# Designing a minibinder against a pyridoxamine 5'-phosphate oxidase family protein

A loop tryptophan, with several arginines and tyrosines for company, marks the site on this target, a pyridoxamine 5'-phosphate oxidase family protein from Mycobacteriales. All structures and binding effects here are computed and would need experiments to confirm them.

Target sequence: MVRALLDVEITELLQADTVARLATIDPDGYPHVTPIWFLWTADAFHFTSYRDRPHLDRIHADPRVGLVIDIEDELRADGERPNRQVRVTGDAVLTPDTDYLWTDRIRAKYLGAAGDRPRNRERILITVRPREIVAVASV

Starting binder, 67 residues: GIDESKLSPEAKYALKYFQKMFNLSDSVLKQVKSIEAESPEIAKVEMESGLVYVLDLDDTDSQVKVK

Co-folded model of the target and the binder:
Amino acid sequence: MVRALLDVEITELLQADTVARLATIDPDGYPHVTPIWFLWTADAFHFTSYRDRPHLDRIHADPRVGLVIDIEDELRADGERPNRQVRVTGDAVLTPDTDYLWTDRIRAKYLGAAGDRPRNRERILITVRPREIVAVASV
Amino acid sequence: GIDESKLSPEAKYALKYFQKMFNLSDSVLKQVKSIEAESPEIAKVEMESGLVYVLDLDDTDSQVKVK
């Protein structure tokens, strides 16, 4: 009931405007999961956040992260509810999101327009190059 | 419920933000009672249940203030 995704299915899922779940590790070793928008390009996952977000402090202290992106389809006549997912581990790198360049790209992906937005708060780019990827469908 | 055709451009944007940030289904969106864009950055969403969500429209991670 589980199969590997085809390359085209992986591409479609990584381009989807669904919400990623990003896992980070606190100083006590407990995982925290943040729903977050993403952009897949240049063989990496990209996320942005305001500088003051707790998950950024966690990544700064321990760059190991996990993430999942999935889509659940409608219930089929045979009673199955298909799910397609990509699960990733990797090390996150934090850099300034200068001029909100990545924030604007991510907003365009999900909202279709960047708009005239205030840029008076510092934002940080989170870049994750996959260490391991699992891409499966549950049928 | 909301009649999207009667929303201002700002309220339409806030509704789309709400949908995309929380992966909301159409059935959940039908439970929105009202949506008000207080500024370019802030919107309030009232659900039929009475819950009110305060959205920071510039966020790309899920931060929700409930009142």

The binder meets the site mainly through its first helix and a loop near its C-terminus. Each candidate swaps binder residues in the incumbent, the best design so far, and is compared with it.

## 1. Positions 13, 20, 57 and 61

Tyr13→Ala, Lys20→Met, Leu57→Arg and Asp61→Phe are predicted to impair binding severely. The model cannot place this candidate reliably. The swaps remove charges that pair Lys20 with the target's Asp17 and Asp61 with its Arg53, a possible cause.

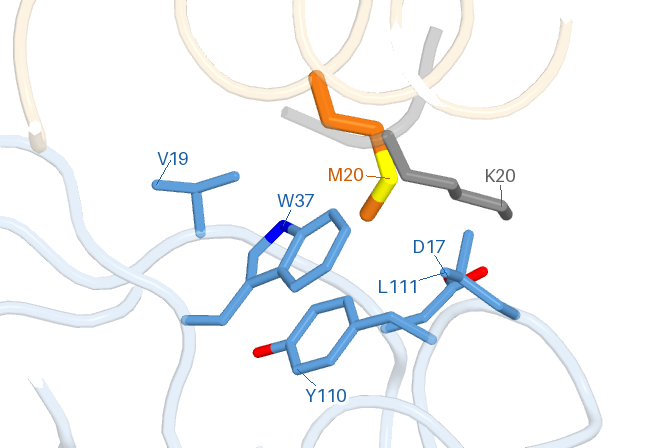
Lys20→Met near the target's Asp17 and Trp37, with the old side chain gray, the new one orange and target residues blue. These views use one predicted model apiece and draw its polar contacts as dashes; the text goes by what most predictions agree on, which may be fewer bonds.

## 2. Positions 21, 40, 60 and 62

Met21→Lys, Pro40→Asp, Thr60→Gln and Ser62→Asn make a much poorer predicted binder, with no dependable placement. In the incumbent, Met21 and Thr60 both rest against the target's Trp37, where a charged or longer polar side chain may fit badly.

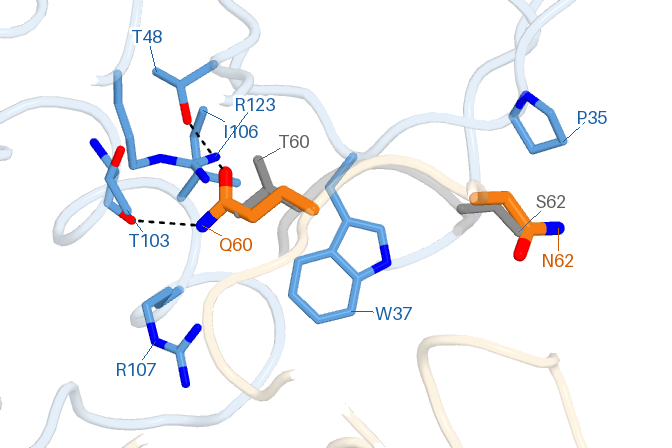
Thr60→Gln and Ser62→Asn near the target's Pro35, Trp37 and Thr48.

## 3. Positions 13, 20, 57 and 58

With Tyr13→Phe, Lys20→Asn, Leu57→Ala and Asp58→Glu, the modelled interface deteriorates sharply. Glutamate keeps the charge that Asp58 offers the target's Arg107 and Arg117, while asparagine cannot replace Lys20's salt bridge. The docking is too uncertain to apportion blame.

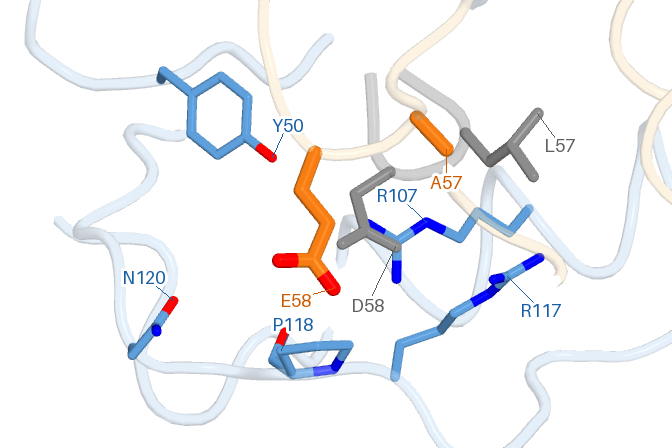
Asp58→Glu and Leu57→Ala, laid onto the earlier design's pose, near the target's Arg107 and Arg117.

## 4. Positions 13, 20, 41 and 56

For Tyr13→His, Lys20→Ser, Glu41→Tyr and Asp56→Glu, the predicted effect is strongly negative, and no trustworthy complex emerges. Serine lacks the reach and charge to pair with the target's Asp17, and lengthening Asp56 could disturb its salt bridge to the target's Arg121.

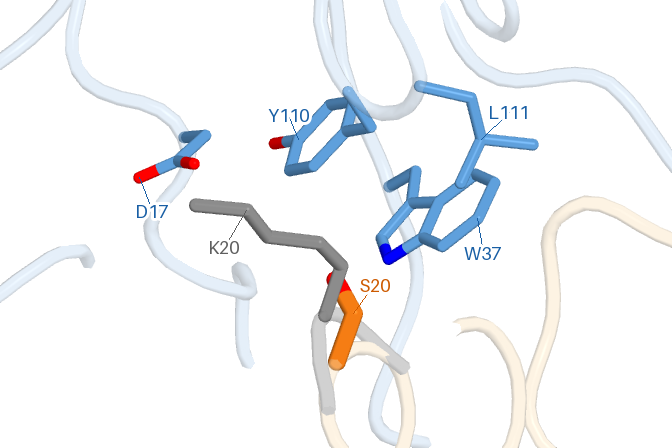
Lys20→Ser near the target's Asp17 and Trp37.

## 5. Positions 13, 16, 57 and 62

Tyr13→Phe, Lys16→Arg, Leu57→Phe and Ser62→Ile leave the candidate far less likely to bind, by the model. Tyr13 and Lys16 originally lie against the target's Leu111, and Ser62 against its Pro35. Every swap adds bulk or removes a hydroxyl, but the unresolved placement hides which matters.

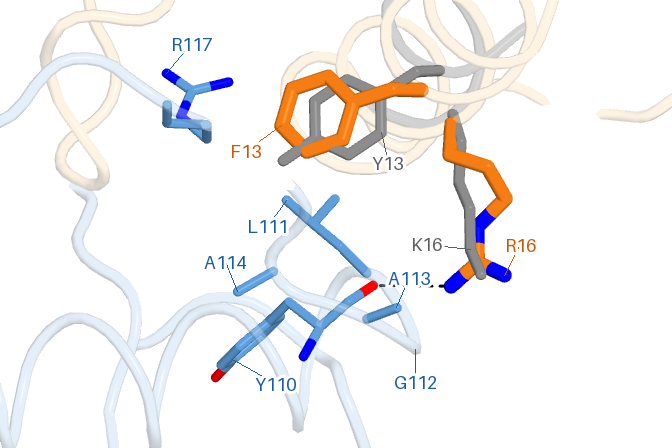
Tyr13→Phe and Lys16→Arg near the target's Leu111 and Arg117.

## 6. Positions 17, 32, 40 and 60

Tyr17→Phe, Val32→Ile, Pro40→Asp and Thr60→Asn are predicted to impair binding greatly. Again no reliable arrangement is found. Asparagine may be unable to reproduce Thr60's hydrogen bonds to the target's Thr48 and Arg123, though the other swaps could contribute.

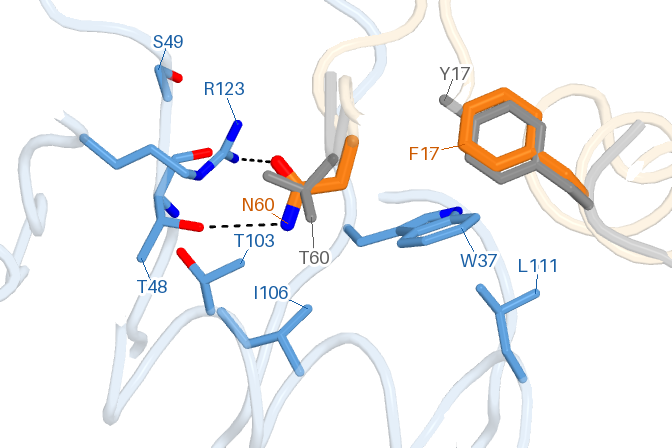
Thr60→Asn and Tyr17→Phe near the target's Trp37, Thr48 and Leu111.

## 7. Position 58

Asp58→Trp gives a better predicted binder and becomes the incumbent. The aspartate's salt bridges to the target's Arg107 and Arg117 give way to broad packing against both arginines, Tyr100, Thr103 and the loop from Gly115 to Pro118. Trp58 also hydrogen-bonds to the target's Asp116 backbone and, through its own backbone, to Arg123.

Arginine's flat, charged head packs well against aromatic rings, so this positive patch seems to reward a ring more than an acid.

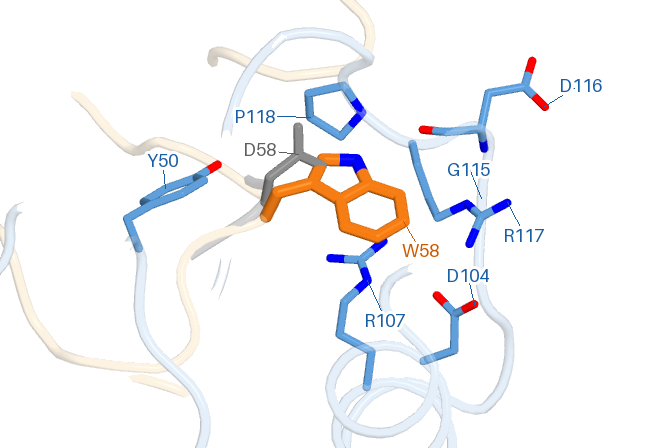
Asp58→Trp among the target's Arg107, Asp116, Arg117 and Pro118.

## 8. Positions 57, 60, 61 and 63

Leu57→Ile, Thr60→Ile, Asp61→Asn and Gln63→His have a large negative predicted effect, leaving the binder's position uncertain. They remove Thr60's hydroxyl and the charge that pairs Asp61 with the target's Arg53, plausibly loosening the loop's hold.

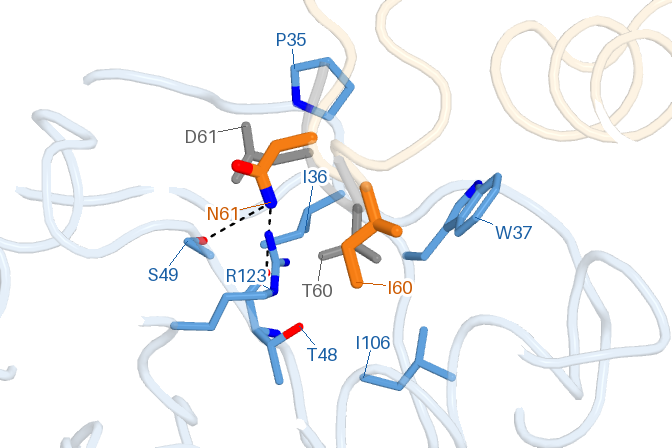
Thr60→Ile and Asp61→Asn near the target's Trp37, Thr48 and Ser49.

## 9. Positions 13, 20, 59 and 61

The modelled interface deteriorates badly with Tyr13→Trp, Lys20→Asn, Asp59→Glu and Asp61→Asn. Trp13 leaves the target's Leu111 for Ala113 and Gly115, and Asn20 trades the target's Asp17 and Trp37 for a hydrogen bond to its Tyr110 backbone.

Glu59 preserves the salt bridge to the target's Arg53, whereas Asn61 loses its links to Arg53 and Ser49. The neutralized positions are reasonable suspects, though neither is tested alone.

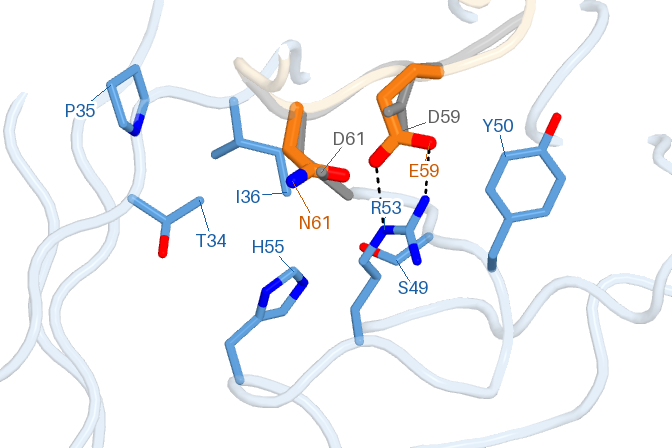
Asp61→Asn and Asp59→Glu near the target's Ser49, Tyr50 and Arg53.

## 10. Position 22

Phe22→Met leaves predicted binding essentially unchanged, so the incumbent stays. Neither helix residue makes lasting contact with the target. Trp58's hydrogen bond to the target's Asp116 backbone disappears at no evident cost.

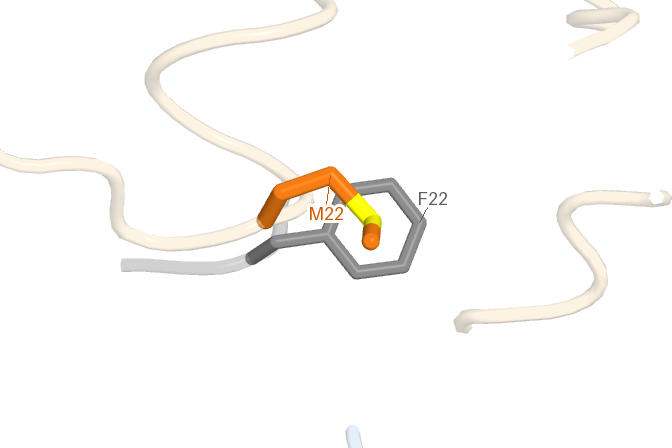
Phe22→Met, with no target residue near enough to draw.

## 11. Position 40

For Pro40→Glu the predicted effect is neutral, and the swap is not kept. Proline has no stable contact in the incumbent, and glutamate only grazes the target's Asp116 and Arg117. Trp58 loses touch with that aspartate, suggesting the contact is dispensable.

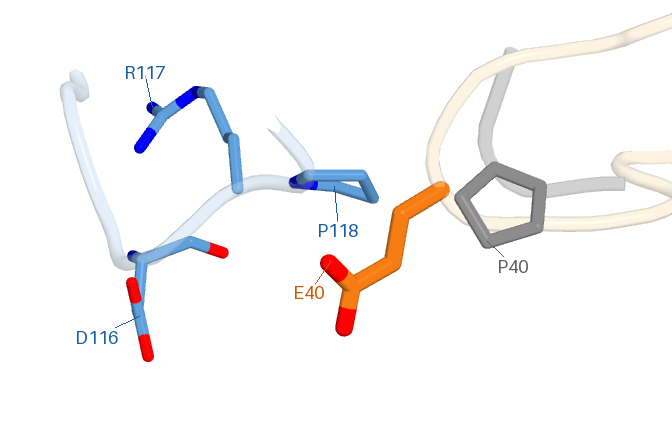
Pro40→Glu near the target's Asp116, Arg117 and Pro118.

## 12. Position 57

Leu57→Phe is predicted to impair binding heavily. The backbone hydrogen bond to the target's Arg107 survives, but neighboring Trp58 stops packing against the target's Tyr100 and Thr103. New contacts from Tyr13 do not compensate. The bulkier side chain may act indirectly, by shifting the binder's loop.

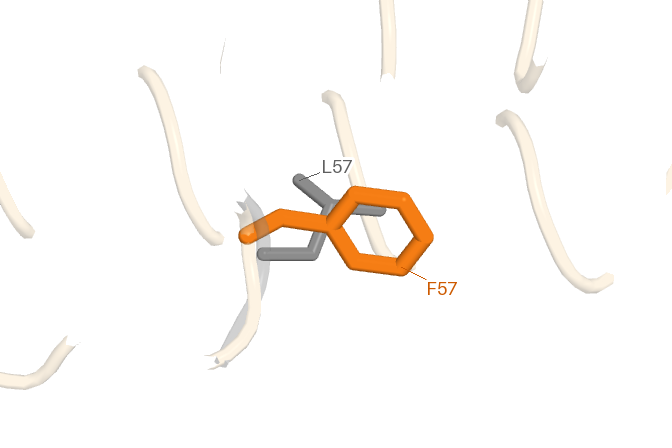
Leu57→Phe, with no target residue close enough to show.

## 13. Positions 4, 13, 58 and 62

With Glu4→Gln, Tyr13→Thr, Trp58→Phe and Ser62→Gly, the modelled interface improves, and all four enter the incumbent. Phe58 keeps the packing against the target's Tyr100 and Arg107 but gives up tryptophan's wider reach. Thr13 and Gly62 only brush the target's Leu111 and Pro35, respectively, and position 4 stays off the interface.

Although Glu41 now touches the target's Arg117, contacts mostly shrink and do not explain the gain.

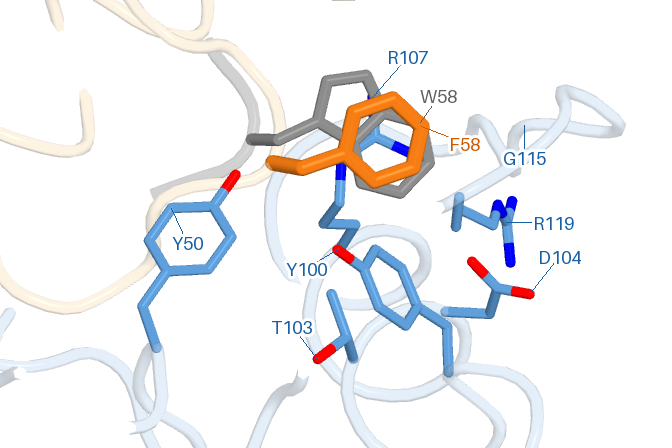
Trp58→Phe near the target's Tyr100, Thr103 and Arg107.

## 14. Positions 20, 58, 59 and 61

Lys20→Ile, Phe58→Gln, Asp59→Asn and Asp61→Val yield a far poorer predicted binder that the model cannot dock convincingly. The swaps remove the ring beside the target's Tyr100 and the charged partners of its Asp17 and Arg53. Any of these losses could matter.

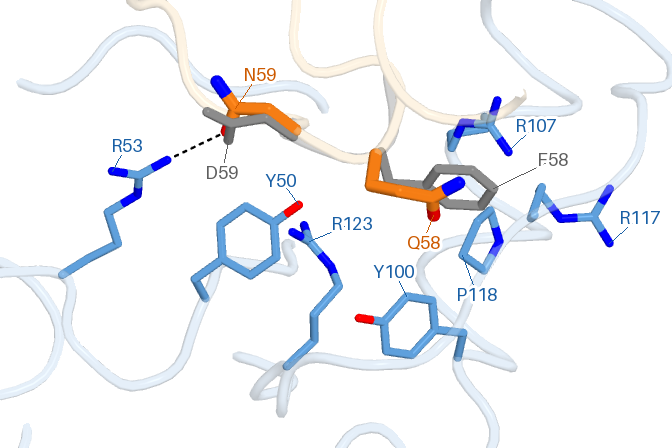
Phe58→Gln and Asp59→Asn near the target's Arg53, Tyr100 and Arg107.

## 15. Position 60

Thr60→Ile makes the candidate much less likely to bind, by the model. Isoleucine keeps the backbone hydrogen bond to the target's Trp37 and adds packing against Ile106 and Arg107, but loses the hydrogen bonds to Thr48 and Arg123. The binder's Tyr17, Glu41 and Asp59 also shed contacts.

Nonpolar bulk apparently cannot replace a well-placed hydroxyl. The earlier glutamine and asparagine candidates hint that polarity alone is insufficient, though they carry other swaps.

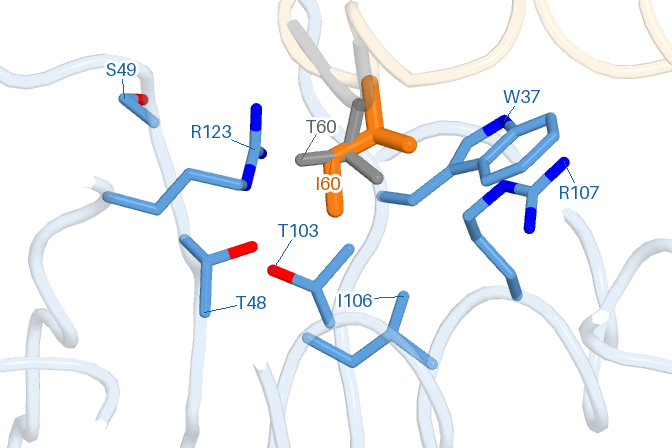
Thr60→Ile among the target's Trp37, Thr48, Ile106 and Arg123.

## 16. Positions 41, 58, 61 and 63

Glu41→Asp, Phe58→Tyr, Asp61→Glu and Gln63→Arg are predicted to improve binding and are carried forward. Tyr58 retains the ring's packing, extends it to the target's Arg117 and hydrogen-bonds to Arg107. Glu61 keeps its bonds to the target's Ser49 and Arg53 while also reaching Thr34.

Asp41 loses contact, Arg63 brings a like charge near the target's Arg53, and Thr60 keeps its hydrogen bond to the target's Thr48 backbone but not its side chain. Tyr58 and Glu61 plausibly outweigh these costs, though neither is isolated.

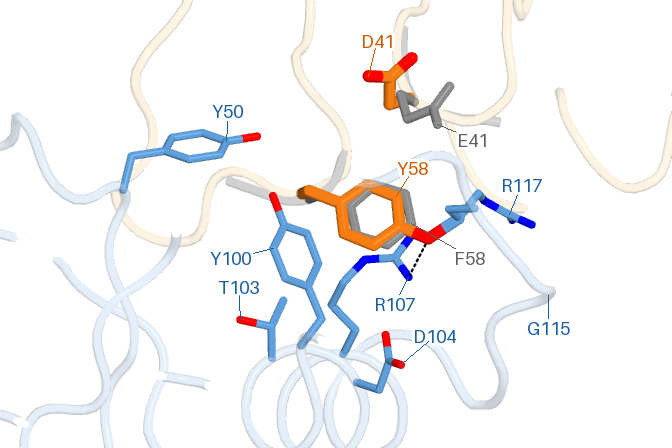
Phe58→Tyr and Glu41→Asp near the target's Tyr100, Arg107 and Arg117.

## What this target wants

Candidate 16 is the best overall, a far better predicted binder than the start, with a confidently modelled interface. It carries Glu4→Gln, Tyr13→Thr, Glu41→Asp, Asp58→Tyr, Asp61→Glu, Ser62→Gly and Gln63→Arg.

Final sequence: GIDQSKLSPEAKTALKYFQKMFNLSDSVLKQVKSIEAESPDIAKVEMESGLVYVLDLYDTEGRVKVK

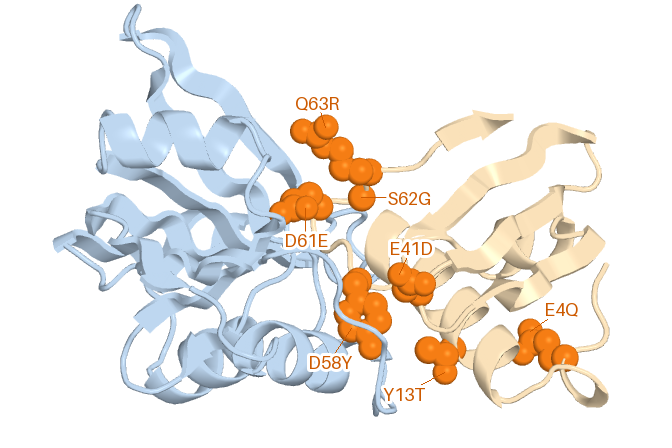
The final complex, with the target pale blue, the binder pale orange and side chains that differ from the start as orange spheres.

The predictions favor an aromatic ring at binder position 58, against the target's Tyr100 and Arg107, and threonine at 60, hydrogen-bonding to its Thr48 and Arg123. Single swaps support both choices.

Less directly, they favor acids at 56, 59 and 61, facing the target's Arg121 and Arg53. On the binder's helix, the best design keeps Lys16 against the target's Leu111, Lys20 paired with its Asp17, and Tyr17 and Met21 against its Trp37.

The clearest swaps to avoid are Leu57→Phe and Thr60→Ile. Removing the charge at 20 or 61 also looks risky, although it is only tried alongside other swaps.